Scientist: The target is a bacterial glutamyl-tRNA amidotransferase: MLKEQIIADLTAAMKARDELTLSTLRMLKAEIMKYEVSGADKVVTDEIVIDLVKKGIKQRREAAEGFEKGGNLTAKDKELAEITILEKYMPQQMGEDQVKAIVQEVVTEMNATTADFGKVMGAAMGKLKGRADGNVVSKVVKEVLT

The starting design is a 76-residue minibinder: SPQEEIAEDLRANMEMYRRLAAAGLPPGARRNFRETVIALLRAMRRVGPSPPYEEVARELRRLDPREAEEVIREAQ

Co-folded model of the target and the binder:
């Protein structure tokens, strides 16, 4: 369970006096707690944790771009270092051959043609559950349909 | 303690917002920050004595004066 792993890594960062990791994981823990208290029946799952990690990475990429435009390269580099810490909790990415197998399955199930590109993309992205880059999936869908 | 752990989470959230504001505040960042502060203050209230509303209000006024009073009111 990712929540428990994040809490354990936070404790380890405290003991190691790893301030960058500690600060990064406290921000992620705050997002998890926000979800948990948002409703009476909110149970945080690994899928929800992954979504919060993606959100944290996106925010830091946007901040890094802003700092770069403003010429603050030290702040930019700190944002990028924190992204590396958060990427630990992202699912292992699939190789292109694995993506192709899933896309082929979708195309066969749908009897898809080139006209069905959007439907194939949507179904393939759903089956892949964020384990492949959308650009890789798009490339593979084009290859399979043509 | 549980309340002190939540206080550390709240401080981290405030620092993240300061960083986003310094970088050019992305869309939705203010709303996410506001909602997270409210949630953490409510969680603090459940596990211990009255949260440090005045300290948080002071920091919110520095970051976004229009939202400080409403955030504290909604958290209570």
């Amino acid at each position: 369970m990712l929540k428990e792993q994040i809490i354990a890594d936070l404790t380890a960062a405290m003991k190691a006096r790893d301030e960058l990791t500690l600060s990064t994981l406290r921000m992620l823990k705050a997002e998890i707690m926000k979800y948990e208290v948002s409703g009476a029946d909110k149970v945080v799952t690994d899928e929800i944790v992954i979504d919060l990690v993606k959100k944290g990475i996106k925010q830091r990429r946007e901040a890094a771009e802003g700092f770069e435009k403003g010429g603050n390269l030290t702040a930019k580099d700190k944002e990028l270092a924190e992204i590396t810490i958060l990427e630990k909790y992202m699912p292992q990415q699939m190789g292109e051959d694995q993506v192709k197998a899933i896309v082929q399955e979708v195309v066969t199930e749908m009897n898809a043609t080139t006209a069905d590109f959007g439907k194939v993309m949507g179904a393939a992205m759903g089956k892949l559950k964020g384990r492949a880059d959308g650009n890789v999936v798009s490339k593979v869908v084009k290859e399979v349909l043509t | 303690s549980p309340q002190e752990e939540i206080a550390e989470d709240l401080r981290a959230n405030m620092e993240m917002y300061r960083r986003l504001a310094a970088a050019g505040l992305p869309p939705g960042a203010r709303r996410n920050f506001r909602e997270t502060v409210i949630a953490l203050l409510r969680a603090m209230r459940r596990v211990g004595p009255s949260p440090p509303y005045e300290e948080v209000a002071r920091e919110l006024r520095r970051l976004d004066p229009r939202e400080a009073e409403e955030v504290i009111r909604e958290a209570q």

How does it sit?

Colleague: Its first two helices lie against a helical face of the target, mixing nonpolar packing with salt bridges. None of these binders has been made or assayed; structures and outcomes alike are computed.

Scientist: I'll call the best design so far the reference, and residues are the binder's unless marked as the target's. Met16 rests on target Met27 and Arg60, Arg19 pairs with target Glu79 and Glu82, and Ala43 grazes target Met33. What about Met16 to Ser, Arg19 to Lys and Ala43 to His?

Colleague: That variant ranks far worse, with no reliable placement. Serine may be too small to replace methionine's packing, but the effects can't be separated.

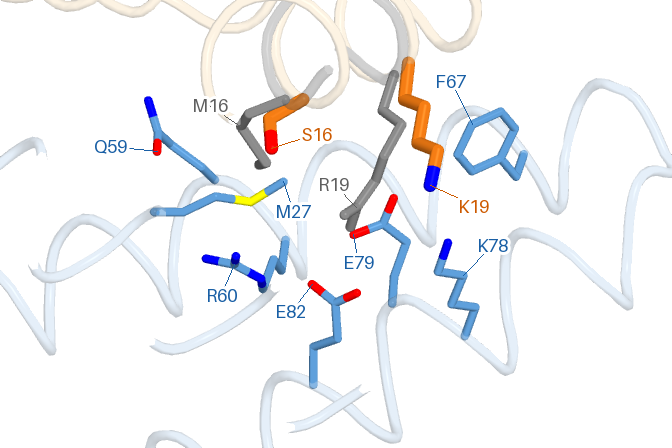
Arg19 to Lys and Met16 to Ser, overlaid on the reference pose near target Met27 and Glu79, with old side chains gray, new ones orange and target residues blue. Here and below, any dashes link polar atoms that lie close in one sampled model; only those that persist from model to model count as bonds in the text.

Scientist: Asp9 pairs with target Lys29, and Ala12 sits against target Arg26 and Met27. How do Asp9 to Glu and Ala12 to Leu fare?

Colleague: Predicted binding is much weaker, and the pose is uncertain. Leucine may crowd alanine's niche.

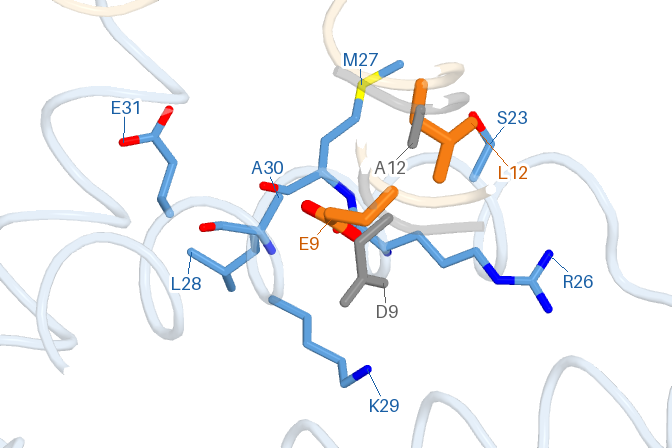
Asp9 to Glu and Ala12 to Leu, overlaid on the reference pose near target Arg26, Met27 and Lys29.

Scientist: Ile6 touches target Met33, and Leu20 target Gln59. What of Ile6 to Ala and Leu20 to Phe, with Arg19 to Lys at the target's glutamates?

Colleague: It ranks worse, without a trustworthy pose to explain why.

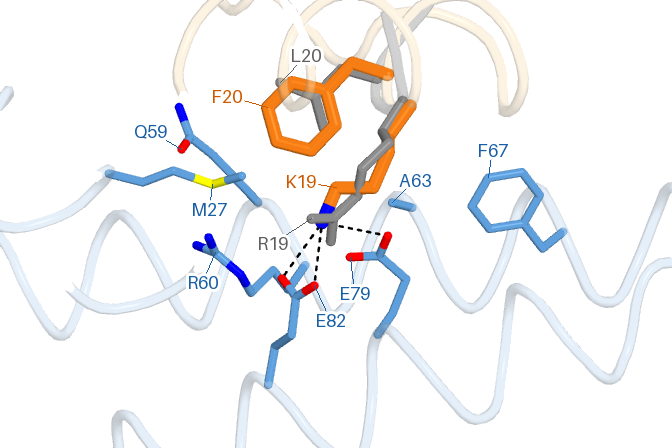
Arg19 to Lys and Leu20 to Phe near target Gln59, Glu79 and Glu82.

Scientist: Ala23 lies on target Ala63 and Phe67. How about Ala23 to Tyr, with Asp9 to Asn by target Lys29 and Met16 to Gln by target Met27?

Colleague: The modelled interaction gets weaker, and placement is again unclear. Losing aspartate's charge might contribute.

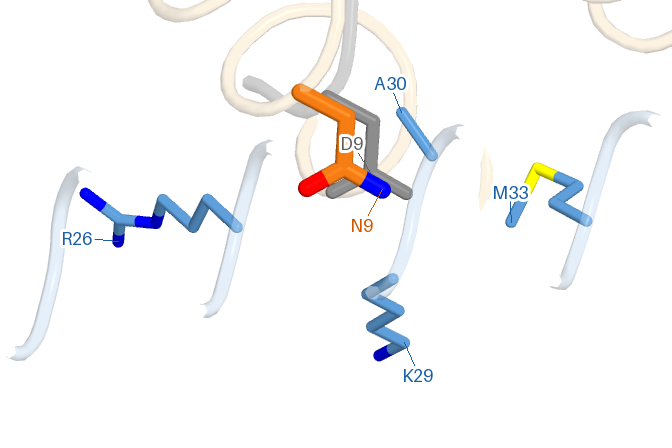
Asp9 to Asn near target Arg26 and Lys29.

Scientist: Still in the starting design, Pro2 makes no lasting contact, Asn13 grazes target Glu31, and Met16 meets target Met27 and Arg60. What about Pro2 to Glu, Asn13 to Thr and Met16 to Arg?

Colleague: This is predicted to bind much more tightly and becomes the reference. Arg16 keeps the packing and adds salt bridges to target Glu79 and Glu82, which probably outweigh repulsion from target Arg60. Glu2 and Thr13 make little or no contact, so Arg16 is the likeliest cause, though it isn't isolated.

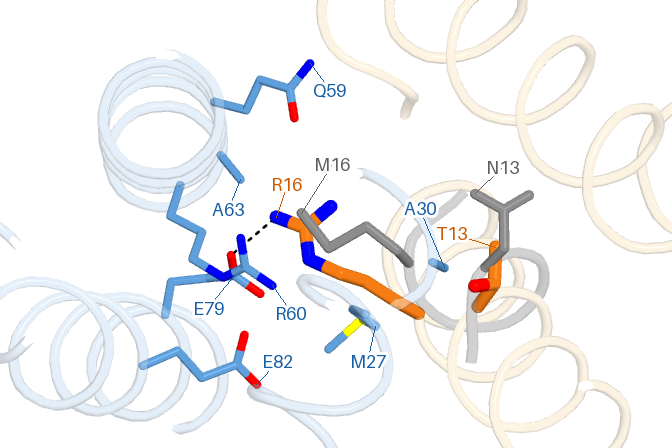
Met16 to Arg and Asn13 to Thr near target Met27, Arg60, Glu79 and Glu82.

Scientist: Glu8 leans on target Arg26, and Glu35 now just brushes target Lys34. What do Glu8 to Lys and Glu35 to Asp do?

Colleague: They are predicted to be harmless, and the reference stays. Lys8 still lies against target Arg26 despite the like charge, suggesting that charge matters little here.

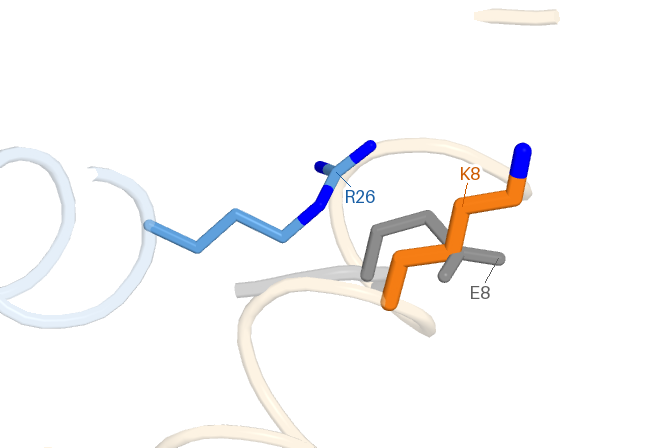
Glu8 to Lys beside target Arg26.

Scientist: Asn32 hydrogen-bonds to target Lys34 and Lys55. What of Asn32 to His, with Arg16 to Met at the target's glutamates?

Colleague: It ranks worse. His32 finds hydrogen bonds to target Glu31 and Lys34, but Met16 forms no salt bridges, the likelier cost.

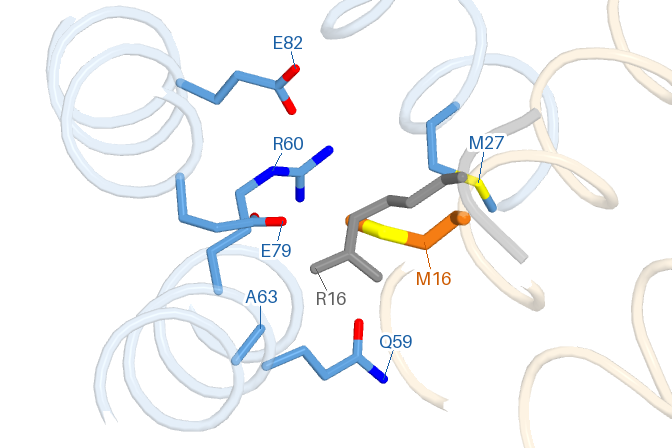
Arg16 to Met near target Met27, Glu79 and Glu82.

Scientist: Ala39 touches target Lys34, and Arg46 grazes target Val37. How about Ala39 to Leu and Arg46 to Ala?

Colleague: The pair is predicted to be harmful. Leu39 also reaches target Met33 and Val37, but Ile6 and Ala43 lose that methionine, so the bulk may displace existing packing.

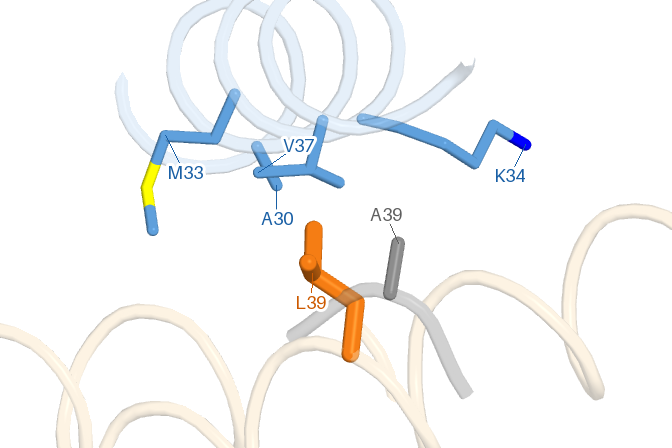
Ala39 to Leu near target Met33, Lys34 and Val37.

Scientist: Take Ala12 to Leu against target Arg26, Arg16 to Lys at the target's glutamates, and Glu35 to Phe beside target Lys34. What happens?

Colleague: The modelled interaction gets much weaker, with no dependable pose. Crowding by leucine and lysine's shorter reach are both plausible causes.

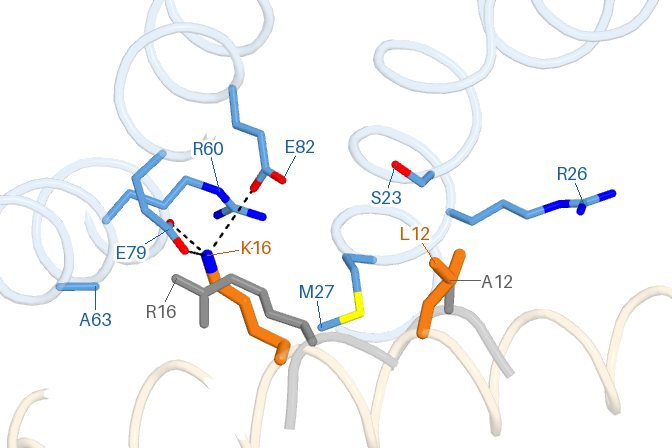
Arg16 to Lys and Ala12 to Leu near target Arg26, Glu79 and Glu82.

Scientist: Asp9 now pairs with target Arg26 and Lys29, and Ala43 rests on target Met33. What about Asp9 to Glu and Ala43 to Arg?

Colleague: This ranks better and becomes the reference. Glu9 lies against both basic residues, bridging to target Lys29, while Arg43 retains the methionine contact. Longer side chains may pack better, but the contacts don't settle it.

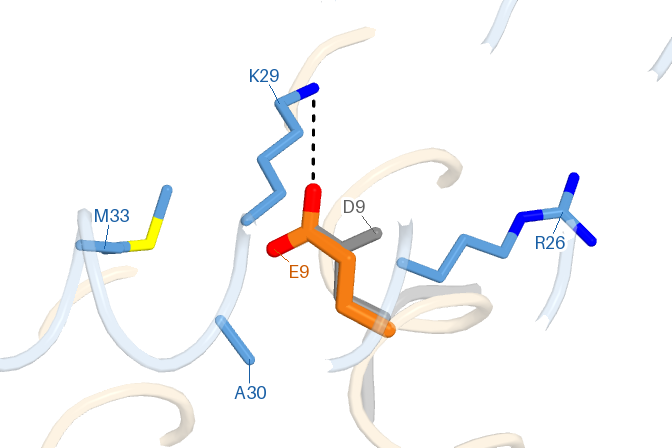
Asp9 to Glu near target Arg26 and Lys29.

Scientist: Thr36 hydrogen-bonds to target Glu31, while Val37 and Pro51 lack stable contacts. How do Thr36 to Ile, Val37 to Ala and Pro51 to Glu fare, with Glu9 to Asp by target Lys29?

Colleague: Together they are predicted to be helpful, and all are carried forward. Asp9 regains its bridge to target Arg26, and Ile36 nestles against target Ala30, Glu31 and Lys34. The carbon stems of those charged residues may suit a nonpolar partner.

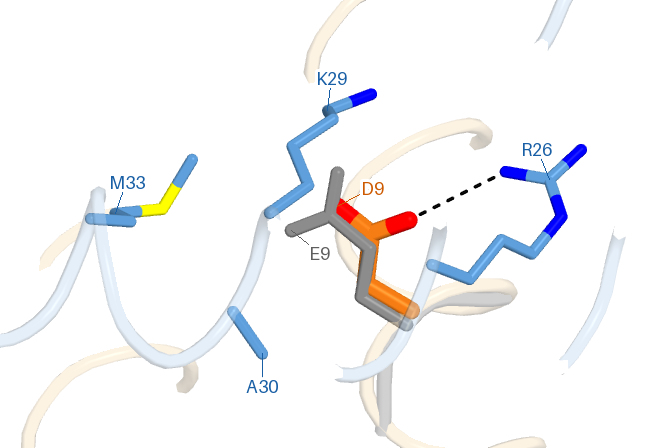
Glu9 to Asp near target Arg26 and Lys29.

Scientist: Arg19 bridges the target's glutamates and lies along target Phe67, Ala75 and Lys78. Thr13 grazes target Met27 and Ala30. What of Arg19 to Leu and Thr13 to Arg, with Glu8 to Gln at target Arg26 and Arg43 to Ala at target Met33?

Colleague: That is predicted to bind much more weakly. Arg13 gains a salt bridge to target Glu31, but Leu19 keeps only target Phe67. Losing Arg19's salt bridges probably dominates.

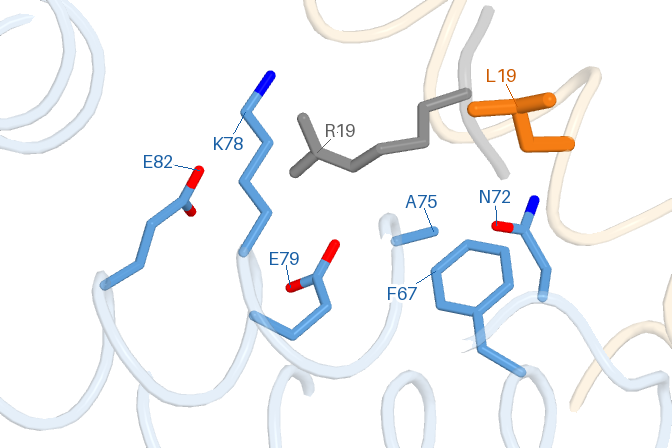
Arg19 to Leu near target Phe67, Glu79 and Glu82.

Scientist: The loop residues Gly28 and Ser50 make no lasting contact. How about Gly28 to Ala and Ser50 to Pro, with Arg16 to Met at the target's glutamates and Arg43 to Ala at target Met33?

Colleague: It ranks far worse. Met16 lacks the salt bridges, and Arg19 loses target Phe67 and Ala75, so Arg16 may help position its neighbour. The loop substitutions could also contribute.

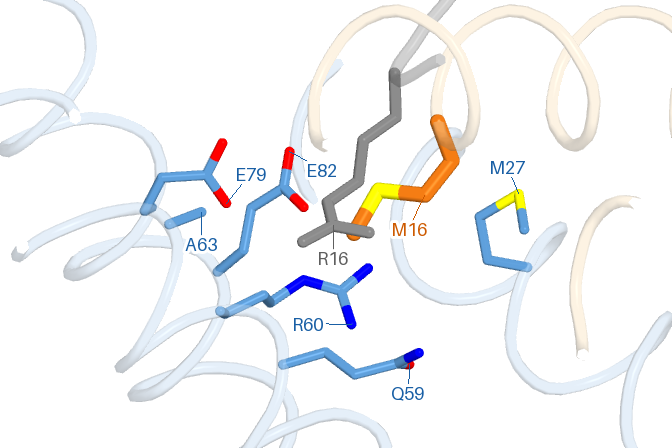
Arg16 to Met near target Arg60, Glu79 and Glu82.

Scientist: Leu20 now touches target Phe67, Ala22 has no stable partner, and Ile36 covers target Ala30, Glu31 and Lys34. What about Leu20 to Tyr, Ala22 to Glu and Ile36 to Val, plus Arg16 to Met?

Colleague: The modelled interaction gets much weaker. Tyr20 shifts to target Gln59, Glu22 meets target Phe67, and Val36 loses target Glu31. Arg16's missing bridges are again the main suspect.

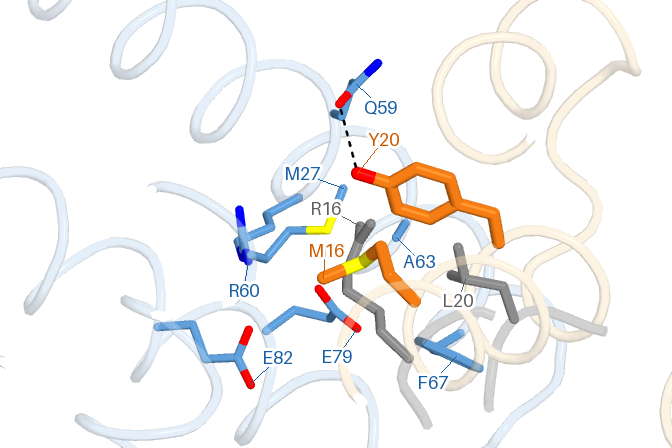
Arg16 to Met and Leu20 to Tyr near target Met27, Gln59 and Phe67.

Scientist: Glu8 and Ala12 touch target Arg26, Ala23 target Phe67, and Ala39 target Lys34. What of Glu8 to Gln, Ala12 to Val, Ala23 to Phe and Ala39 to Asp?

Colleague: The set is predicted to be harmful. Val12 adds target Met27 and Phe23 adds target Gly70, but Asp39 only skims the surface, and Ile6 loses target Met33. Larger side chains may disturb how the helices sit.

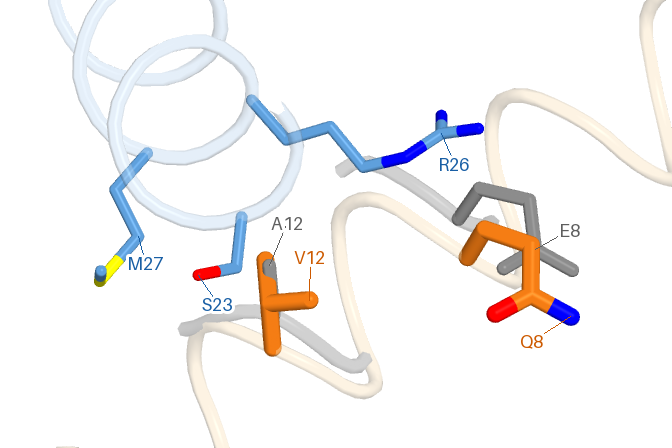
Ala12 to Val and Glu8 to Gln near target Ser23, Arg26 and Met27.

Scientist: Thr13 brushes target Met27 and Ala30, Arg43 rests on target Met33, and Ala57 has no lasting contact. How about Thr13 to Ser, Arg43 to Ala and Ala57 to Val?

Colleague: It ranks about the same, so the reference stays. Ser13 and Ala43 touch only lightly, suggesting that Arg43 is dispensable here.

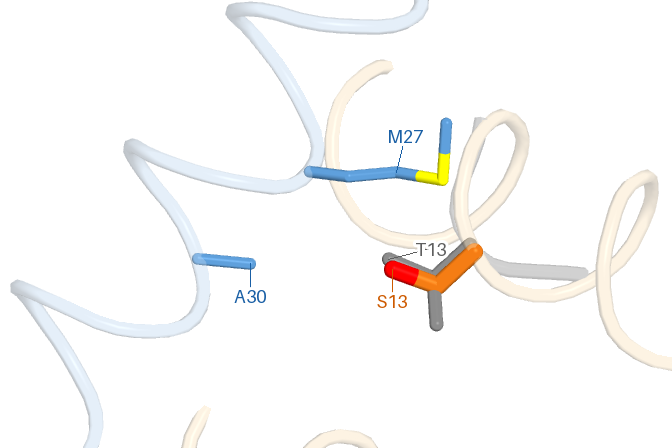
Thr13 to Ser near target Met27 and Ala30.

Scientist: And Thr13 to Leu by target Met27, Arg16 to Met at the target's glutamates, and Ile36 to Thr over target Ala30?

Colleague: Predicted binding is much weaker. Leu13 settles on target Met27 and Thr36 hydrogen-bonds to target Lys34, apparently too little to replace Arg16's bridges and Ile36's packing.

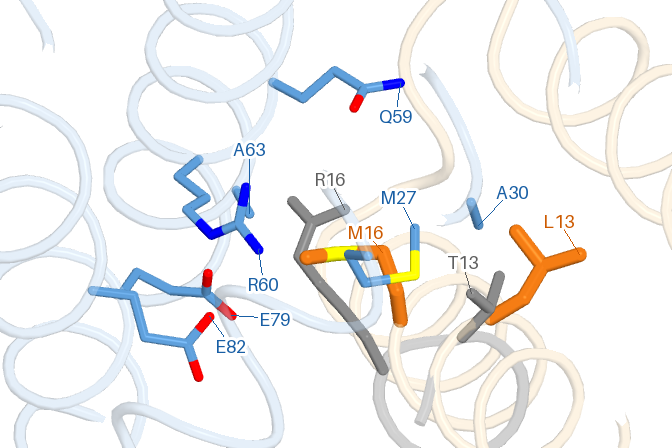
Arg16 to Met and Thr13 to Leu near target Met27, Glu79 and Glu82.

Scientist: Which design is best overall?

Colleague: The one carrying Glu2, Thr13, Arg16, Ile36, Ala37, Arg43 and Glu51, which ranks far better than the start and has a confidently predicted interface: SEQEEIAEDLRATMERYRRLAAAGLPPGARRNFREIAIALLRRMRRVGPSEPYEEVARELRRLDPREAEEVIREAQ

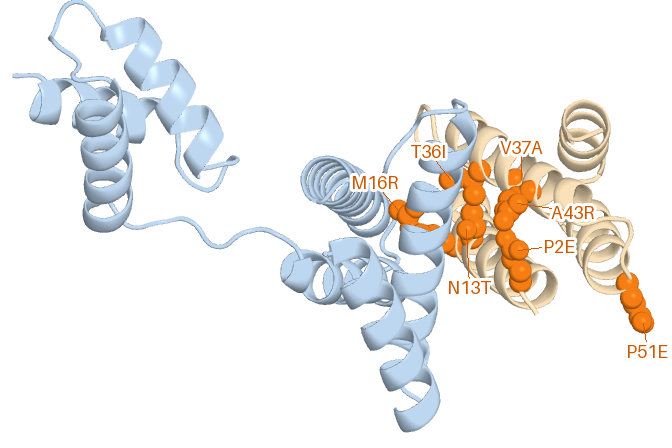
The final complex, with the target pale blue, the binder pale orange and side chains that differ from the start as orange spheres.

Scientist: So what does this target want from a binder?

Colleague: The predictions favor arginines at binder positions 16 and 19, long enough to pack along the surface and reach target Glu79 and Glu82. Every variant replacing either ranks worse, though always alongside other substitutions. They also favor an acid at position 9, facing target Arg26 and Lys29, and nonpolar packing from Ile6, Ile36 and Leu40 around target Ala30 and Met33. Positions 8, 13, 35 and 43 appear to tolerate some change. The predictions argue against enlarging Ala12, Ala23 or Ala39, and against trading either key arginine for contacts elsewhere.